# Mutations in a minibinder against a nuclear transport factor 2 family protein

The surface covered by the binder was a patchwork of helices, strands and loops on a nuclear transport factor 2 family protein from Candidatus Cloacimonadota, with aromatic and aliphatic side chains lying among charged ones. The binder had 77 residues and three helices.

Target sequence: MKARIACTAAFILLLSINCWNPFAPQEGAVQEMNSISLKDPLNVLNRIALSYQNRDIDLYKSTFDSTNFVFIFDPKDEGLEEYLEQLGITNYSWGYTEEFLSTKSIFESMAEKNIVIIPVFSAGYEQQYGDTLIIIVRAYNFEPPVIEGEIIEGTVHFWVKKSSNGLWRIIRWYDFVR

Starting binder sequence: MSEEEVEERMSRFRDELRSIVEEAREAYRREGKRGILEVIRRRFPGASGMFLLQIFLALLSLVEEEEEEERRRRRRR

Backbone model:
Amino acid sequence: MKARIACTAAFILLLSINCWNPFAPQEGAVQEMNSISLKDPLNVLNRIALSYQNRDIDLYKSTFDSTNFVFIFDPKDEGLEEYLEQLGITNYSWGYTEEFLSTKSIFESMAEKNIVIIPVFSAGYEQQYGDTLIIIVRAYNFEPPVIEGEIIEGTVHFWVKKSSNGLWRIIRWYDFVR
Amino acid sequence: MSEEEVEERMSRFRDELRSIVEEAREAYRREGKRGILEVIRRRFPGASGMFLLQIFLALLSLVEEEEEEERRRRRRR
């Protein structure tokens, strides 16, 4: 069964309540929450964590550049190449659709098992290149641990690029074992 | 590349994981989820991060399916 985009329907339904409503947000005074705004490139970290926490695939996928995004696997993983080839994945990388669908599958598995696991980003740095590119480097792990006493961790490099409309999105993701 | 094509690739990945389900089931019976992780670390050395999480959840799901089918066979007897 193909899932329709139900988020649009839910949003439209909320908008159909168009009478003056004292519980509705005040029009013209709405201020976007700064912690997830794409006007700040560092907020991609918050968006990813919040997406996992809420299993919000729309927030997740909107953090990435749907045209240019590439995920690049750690080339030091000597055993991974064979399996990626079996999946038709070459050059240790996959794109936006693979990343979106694999993460959607993760969120669905977490929902089925009634668990919440989120990436926690920690020590790192970033380097800006001109006005439109920043590379964000962070160590990360998942919390709570997927298996008690075991830590799934790594280091990410997020290449985040500012588009002509002033919004920053991830165009490249390197994931390293350490 | 279409969403259907990517979904087919992911389904092939899940089918490839079935080739190690028996090893994972025996490890699960001995050590629970830790046993499954040990199998993954042997078969996918160096996998980490999001990829490891995806493999673990998929393999756990396959192992749980096999255990449920086993219980059904026992009840029919």

All structures and binding changes were computed predictions rather than measurements. Every mutation was made in the binder, and each trial was compared with the parent sequence, the best design up to that point.

## Trial 1: Lys45 and Leu51

The predicted affinity conferred by lysine in place of Pro45 and leucine in place of Phe51 roughly equalled that of the parent sequence, which was retained. Lys45, in the loop before helix 3, traded packing on target Gly79 for a backbone hydrogen bond to Glu78. Leu51, in helix 3, still touched target Leu80 but no longer reached Phe73.

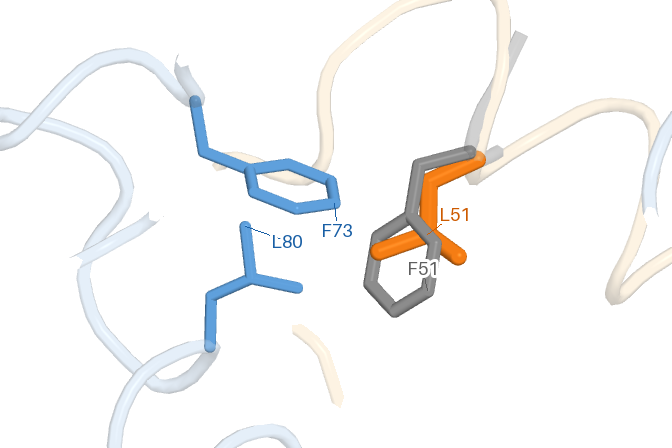
Leucine in place of Phe51 near target Phe73 and Leu80, with the old side chain gray, the new one orange and target residues blue. Throughout, dashed lines are the polar contacts of just the one model drawn; the discussion ignores those that don't recur across predictions.

## Trial 2: Gln3, Ile6 and Ala37

Per the model, glutamine in place of Glu3, isoleucine in place of Val6 and alanine in place of Leu37 probably lowered affinity. In helix 1, Gln3 settled against target Thr97 and Leu101, and Ile6 kept valine's partners. In helix 2, the short Ala37 held target Ile147 but lost Glu150, a possible reason for the decline.

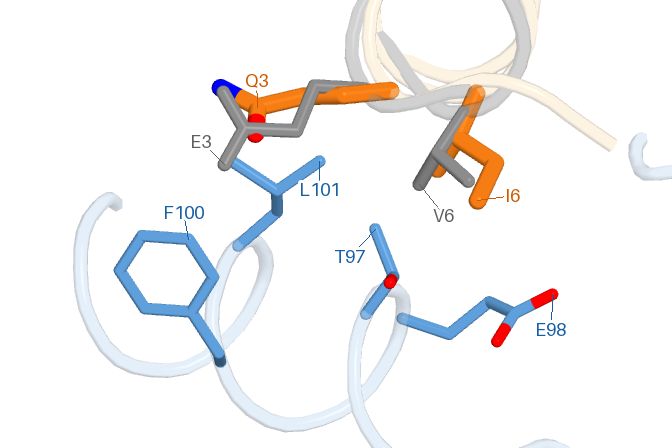
Gln3 and Ile6 beside target Thr97, Glu98, Phe100 and Leu101.

## Trial 3: Tyr13, Lys34 and Met37

With tyrosine in place of Phe13, lysine in place of Arg34 and methionine in place of Leu37, predicted affinity was lost. The variant could not be placed reliably, so these conservative mutations went unexplained. Previously, Phe13 had rested on target Leu87 and Leu37 on Ile147 and Glu150, while Arg34 had bonded to Glu150 and the Glu148 backbone.

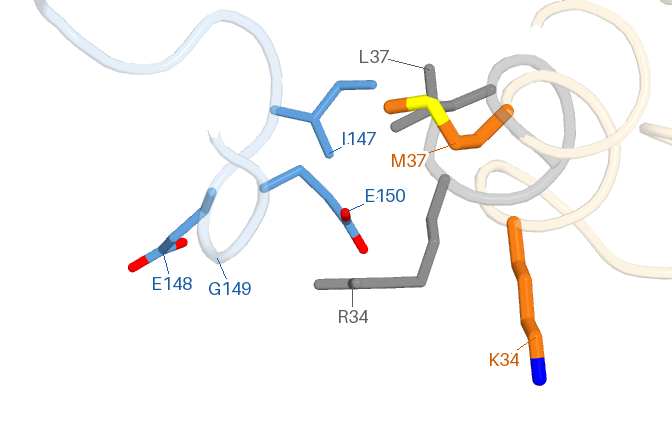
Lys34 and Met37, laid onto the earlier pose, beside target Ile147 to Glu150.

## Trial 4: Asn51

The predicted affinity conferred by asparagine in place of Phe51 exceeded that of the parent sequence, and the mutation was carried forward. The small amide touched target Phe73 and Leu80, as the ring had, and binder Glu3 gained contact with target Thr97. These contacts did not explain the improvement, though the ring was evidently dispensable.

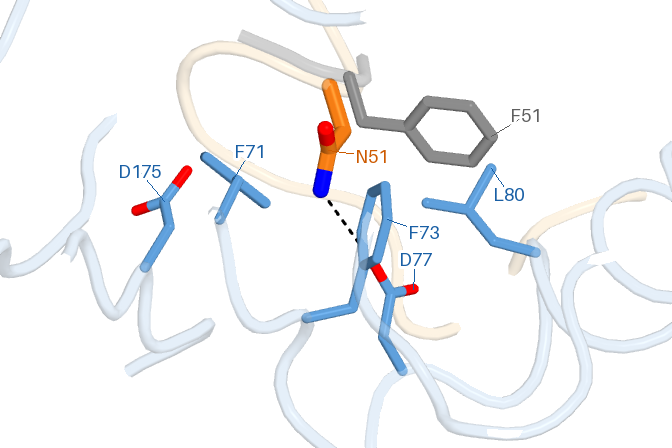
Asn51 among target Phe71, Phe73, Asp77, Leu80 and Asp175.

## Trial 5: Leu33, Asn37 and Val57

Leucine in place of Lys33, asparagine in place of Leu37 and valine in place of Leu57 probably lowered modelled affinity greatly. No dependable complex emerged. Lys33 and Leu37 had both covered target Ile147, and Leu57 had joined helix 3 to target Ile106 and Ser109, so separate patches were disturbed at once.

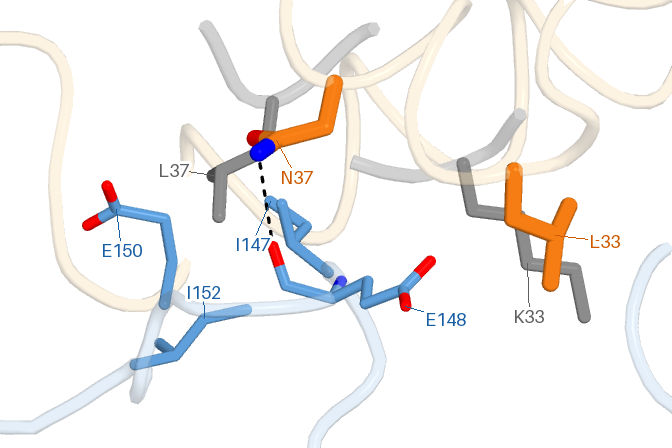
Leu33 and Asn37 near target Ile147, Glu148, Glu150 and Ile152.

## Trial 6: Ala57

As a result of alanine in place of Leu57, much predicted affinity was lost, and the binding arrangement became uncertain. Leucine's reach toward target Ile106 and Ser109 probably helped seat helix 3, an inference that also fitted the shorter valine tried earlier.

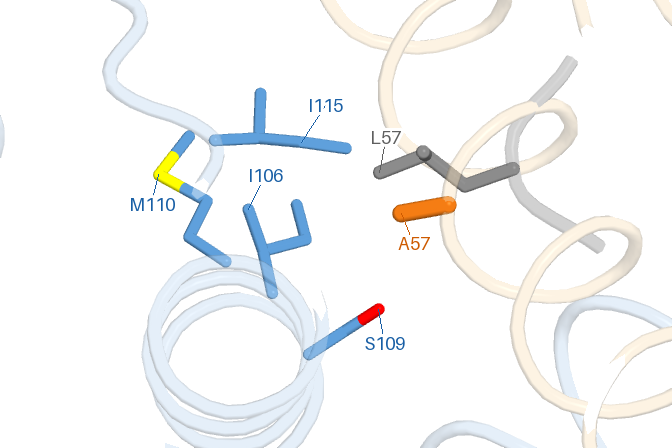
Ala57 facing target Ile106, Ser109, Met110 and Ile115.

## Trial 7: Ile6 and His44

The predicted affinity conferred by isoleucine in place of Val6 and histidine in place of Phe44 trailed far behind that of the parent sequence. The pose was unresolved. Ile6 had preserved valine's contacts in trial 2, so suspicion fell on the more polar His44, where phenylalanine had lain against target Leu80 and Tyr83.

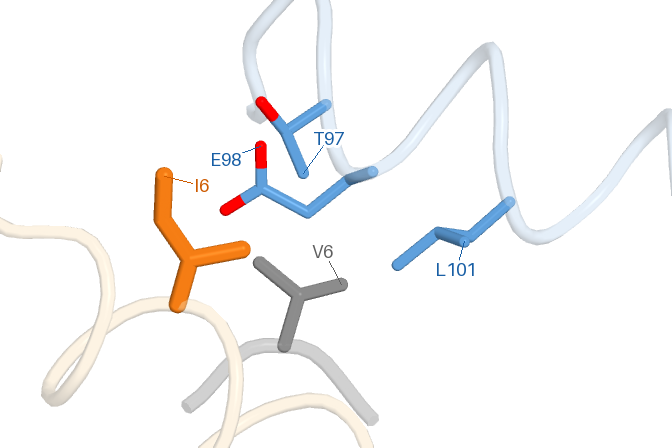
Ile6 beside target Thr97, Glu98 and Leu101.

## Trial 8: Asn43, Phe49 and Arg51

Per the model, asparagine in place of Arg43, phenylalanine in place of Gly49 and arginine in place of Asn51 probably weakened binding. Asn43 found no lasting partner, and Arg51 exchanged target Leu80 for Tyr83. Phe49 pressed against target Tyr140, Phe142 and Ile152, which glycine had only grazed. Helix 2 meanwhile lost packing on target Ile147 and Glu150, perhaps displaced by the added bulk.

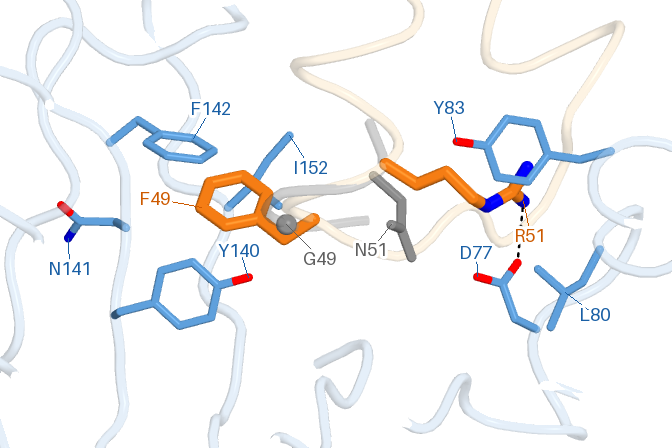
Phe49 and Arg51 among target Asp77, Leu80, Tyr83, Tyr140, Phe142 and Ile152.

## Trial 9: Glu9 and Ile43

With glutamate in place of Arg9 and isoleucine in place of Arg43, predicted affinity fell sharply. Glu9, in helix 1, gave up arginine's hydrogen bond to the target Leu87 backbone, and Ile43 made no persistent contact. Removing positive charge and adding negative charge may have suited this acidic target poorly.

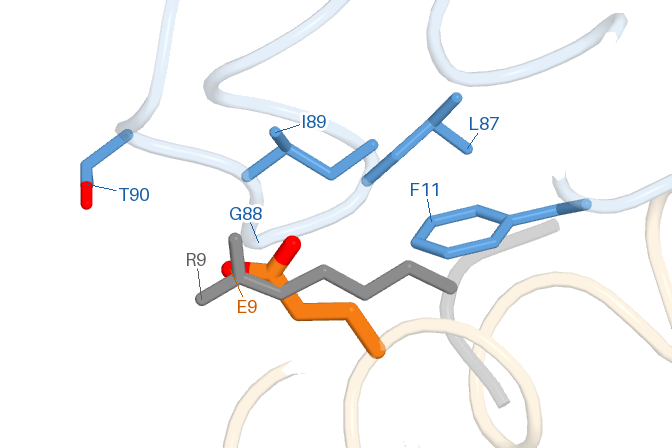
Glu9 near target Phe11 and Leu87 to Thr90.

## Trial 10: Ala9, Val56 and Asp64

The predicted affinity conferred by alanine in place of Arg9, valine in place of Phe56 and aspartate in place of Glu64 about matched that of the parent sequence, which was kept. Ala9 also lacked the bond to target Leu87, suggesting that it was inessential. In helix 3, Val56 kept target Val146 but lost Ile147, and Asp64 preserved the salt bridge to target Lys113.

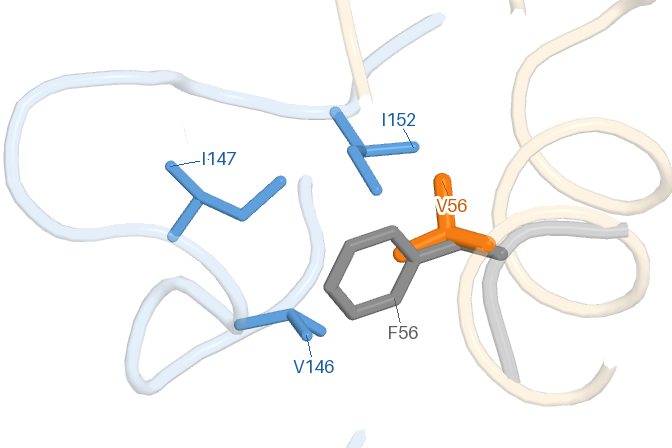
Val56 beside target Val146, Ile147 and Ile152.

## Trial 11: Leu44 and Met55

Per the model, leucine in place of Phe44 and methionine in place of Ile55 probably cut affinity severely. No trustworthy pose was obtained. Ile55 had only brushed target Leu80, so losing the ring against target Leu80 and Tyr83 was the likelier cause, although it was not isolated.

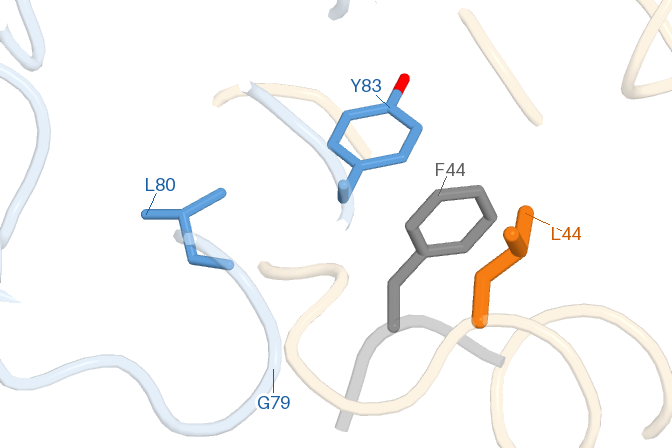
Leu44 near target Gly79, Leu80 and Tyr83.

## Trial 12: Met9, Ala49 and Phe54

As a result of methionine in place of Arg9, alanine in place of Gly49 and phenylalanine in place of Gln54, much predicted affinity was gained. All three were carried forward. Met9 replaced a hydrogen bond with packing on target Leu87, Ile89 and Trp94. Ala49 fitted against target Tyr140, Ile152 and Glu153, and Phe54 added target Ser102 to glutamine's contact with Ile106. Burial of nonpolar surface plausibly helped, but no mutation could be credited alone.

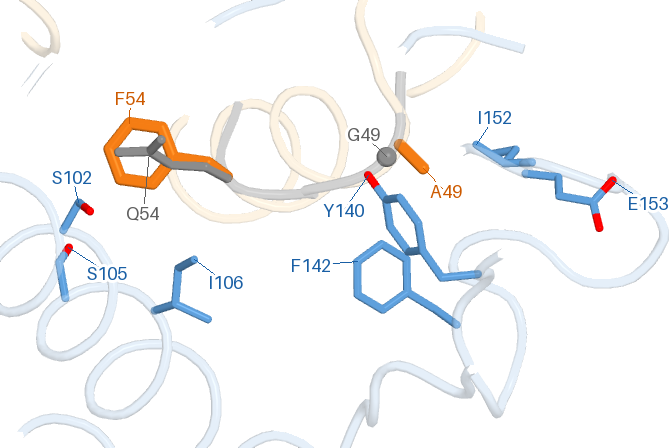
Ala49 and Phe54 with target Ser102, Ile106, Tyr140, Phe142 and Ile152.

## Trial 13: Val49, Thr53 and Phe60

The predicted affinity conferred by valine in place of Ala49, threonine in place of Leu53 and phenylalanine in place of Leu60 trailed that of the parent sequence. Val49 gained no new partners, the smaller Thr53 kept target Phe142 but lost Ile117, and Phe60 left target Lys113. Helix 3 may therefore have fitted less closely.

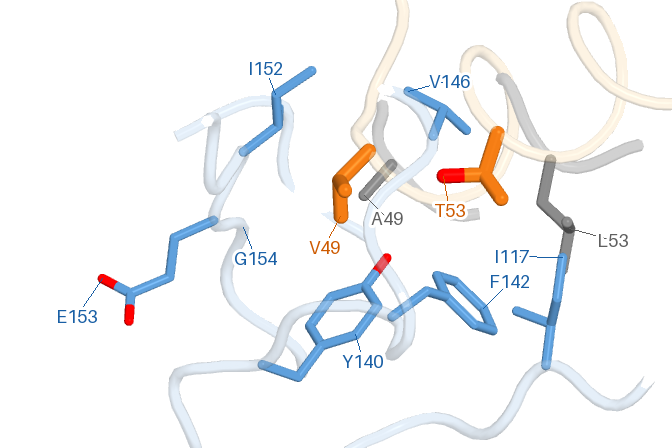
Val49 and Thr53 near target Ile117, Tyr140, Phe142, Val146 and Ile152.

## Trial 14: Gln13

Per the model, glutamine in place of Phe13 probably lowered affinity steeply. The ring had lain on target Tyr83 and Leu87. With glutamine the pose shifted, Gln13 met target Ala10, and the binder's N-terminal end lost target Thr97, Glu98 and Leu101. Phenylalanine thus appeared to anchor helix 1.

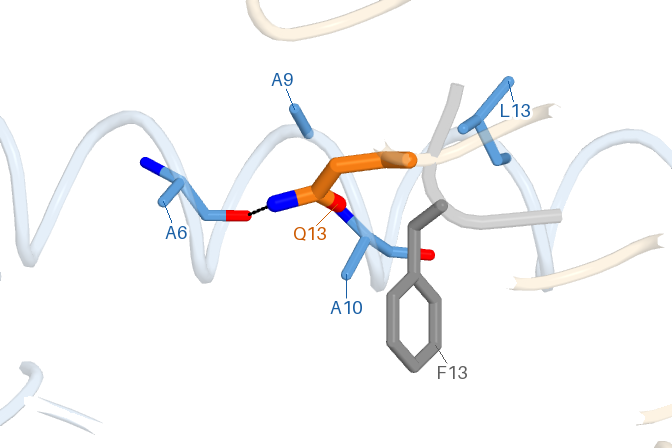
Gln13 near target Ala6, Ala9, Ala10 and Leu13, with the old binder laid onto the new pose.

## Trial 15: Lys9, Phe53 and Trp64

With lysine in place of Met9, phenylalanine in place of Leu53 and tryptophan in place of Glu64, a large loss of affinity was predicted. Lys9 kept target Leu87 but lost Ile89 and Trp94, and Trp64 touched target Lys113 without a salt bridge. Phe53 additionally reached target Ile106 and Val146, but any benefit was apparently outweighed.

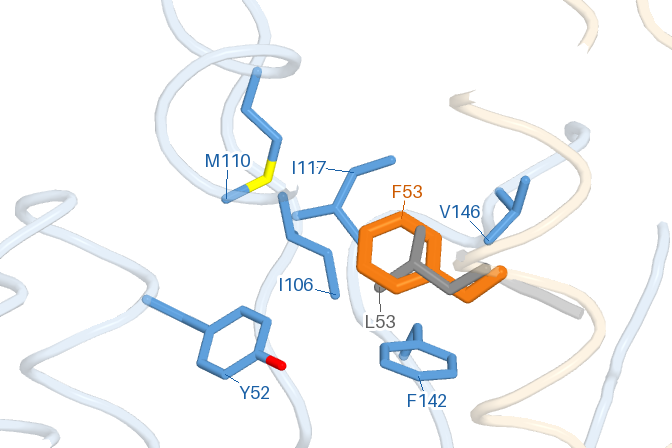
Phe53 among target Tyr52, Ile106, Met110, Ile117, Phe142 and Val146.

## Trial 16: Tyr44 and Pro47

The predicted affinity conferred by tyrosine in place of Phe44 and proline in place of Ala47 surpassed that of the parent sequence, and both were carried forward. Tyr44 kept a ring on target Tyr83 and added a hydrogen bond to Gln86. Pro47, replacing a nearly idle alanine, covered target Leu80 and Tyr83 and may have stiffened the loop. Their contributions were not separated.

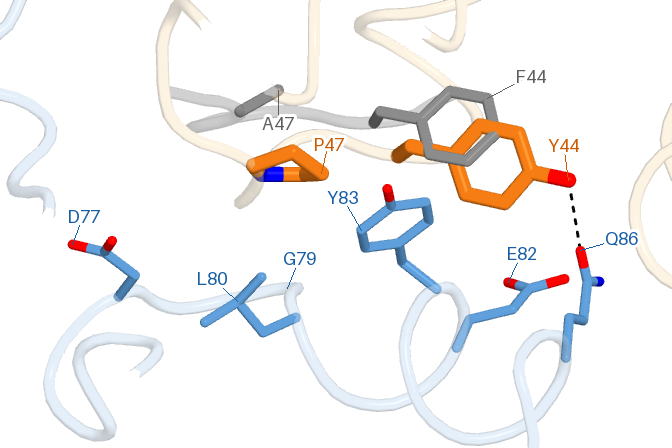
Tyr44 and Pro47 beside target Gly79, Leu80, Glu82, Tyr83 and Gln86.

## Trial 17: Tyr9, Thr16 and Lys37

Per the model, tyrosine in place of Met9, threonine in place of Glu16 and lysine in place of Leu37 probably reduced affinity greatly. The complex was too uncertain to reveal why. Met9 had touched target Leu87 and Glu98, Glu16 had touched Gln86, and Leu37 had spanned Ile147, Glu150 and Ile152, a partly nonpolar patch that may disfavor lysine.

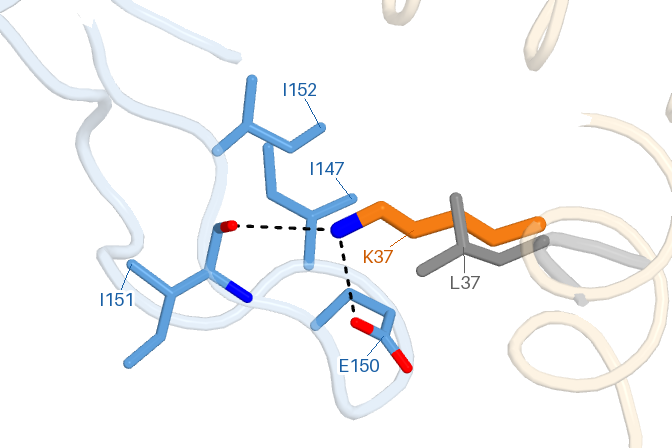
Lys37 near target Ile147, Glu150, Ile151 and Ile152.

## What the predictions favored

The best design came from trial 16 and carried Met9, Tyr44, Pro47, Ala49, Asn51 and Phe54. It had a confidently modelled interface and far greater predicted affinity than the starting binder.

Final binder sequence: MSEEEVEEMMSRFRDELRSIVEEAREAYRREGKRGILEVIRRRYPGPSAMNLLFIFLALLSLVEEEEEEERRRRRRR

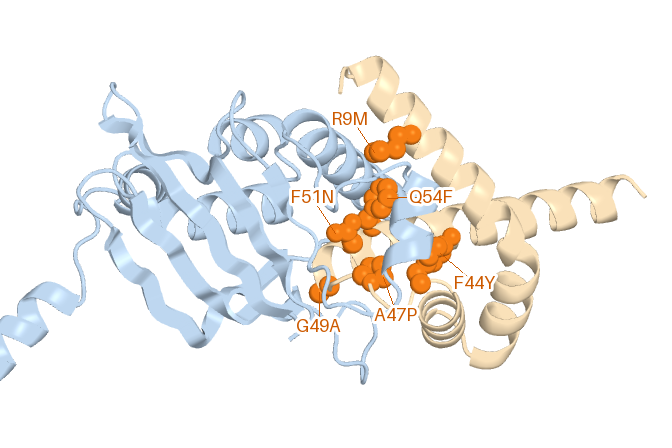
The final complex, with the target pale blue, the binder pale orange and side chains differing from the start as orange spheres.

Single mutations gave the firmest evidence. The predictions favored binder Phe13 against target Tyr83 and Leu87, Leu57 against target Ile106 and Ser109, and asparagine over phenylalanine at position 51, where the final design formed a hydrogen bond to target Tyr83.

Combined mutations pointed to methionine at binder position 9, tyrosine at 44 with proline at 47, a small alanine at 49 and phenylalanine at 54. They also supported keeping Leu37 and Leu53 against the target's nonpolar patches. Binder Met50 stayed against target Phe142 and Trp173, while Arg34 and Arg41 paired with target Glu150 and Glu64 with target Lys113, though none was tested alone.

The predictions argued against glutamine at binder position 13 and shorter side chains at 57. More tentatively, they disfavored glutamate or lysine at 9, replacement of Leu37, histidine or leucine at 44, and anything larger than alanine at 49.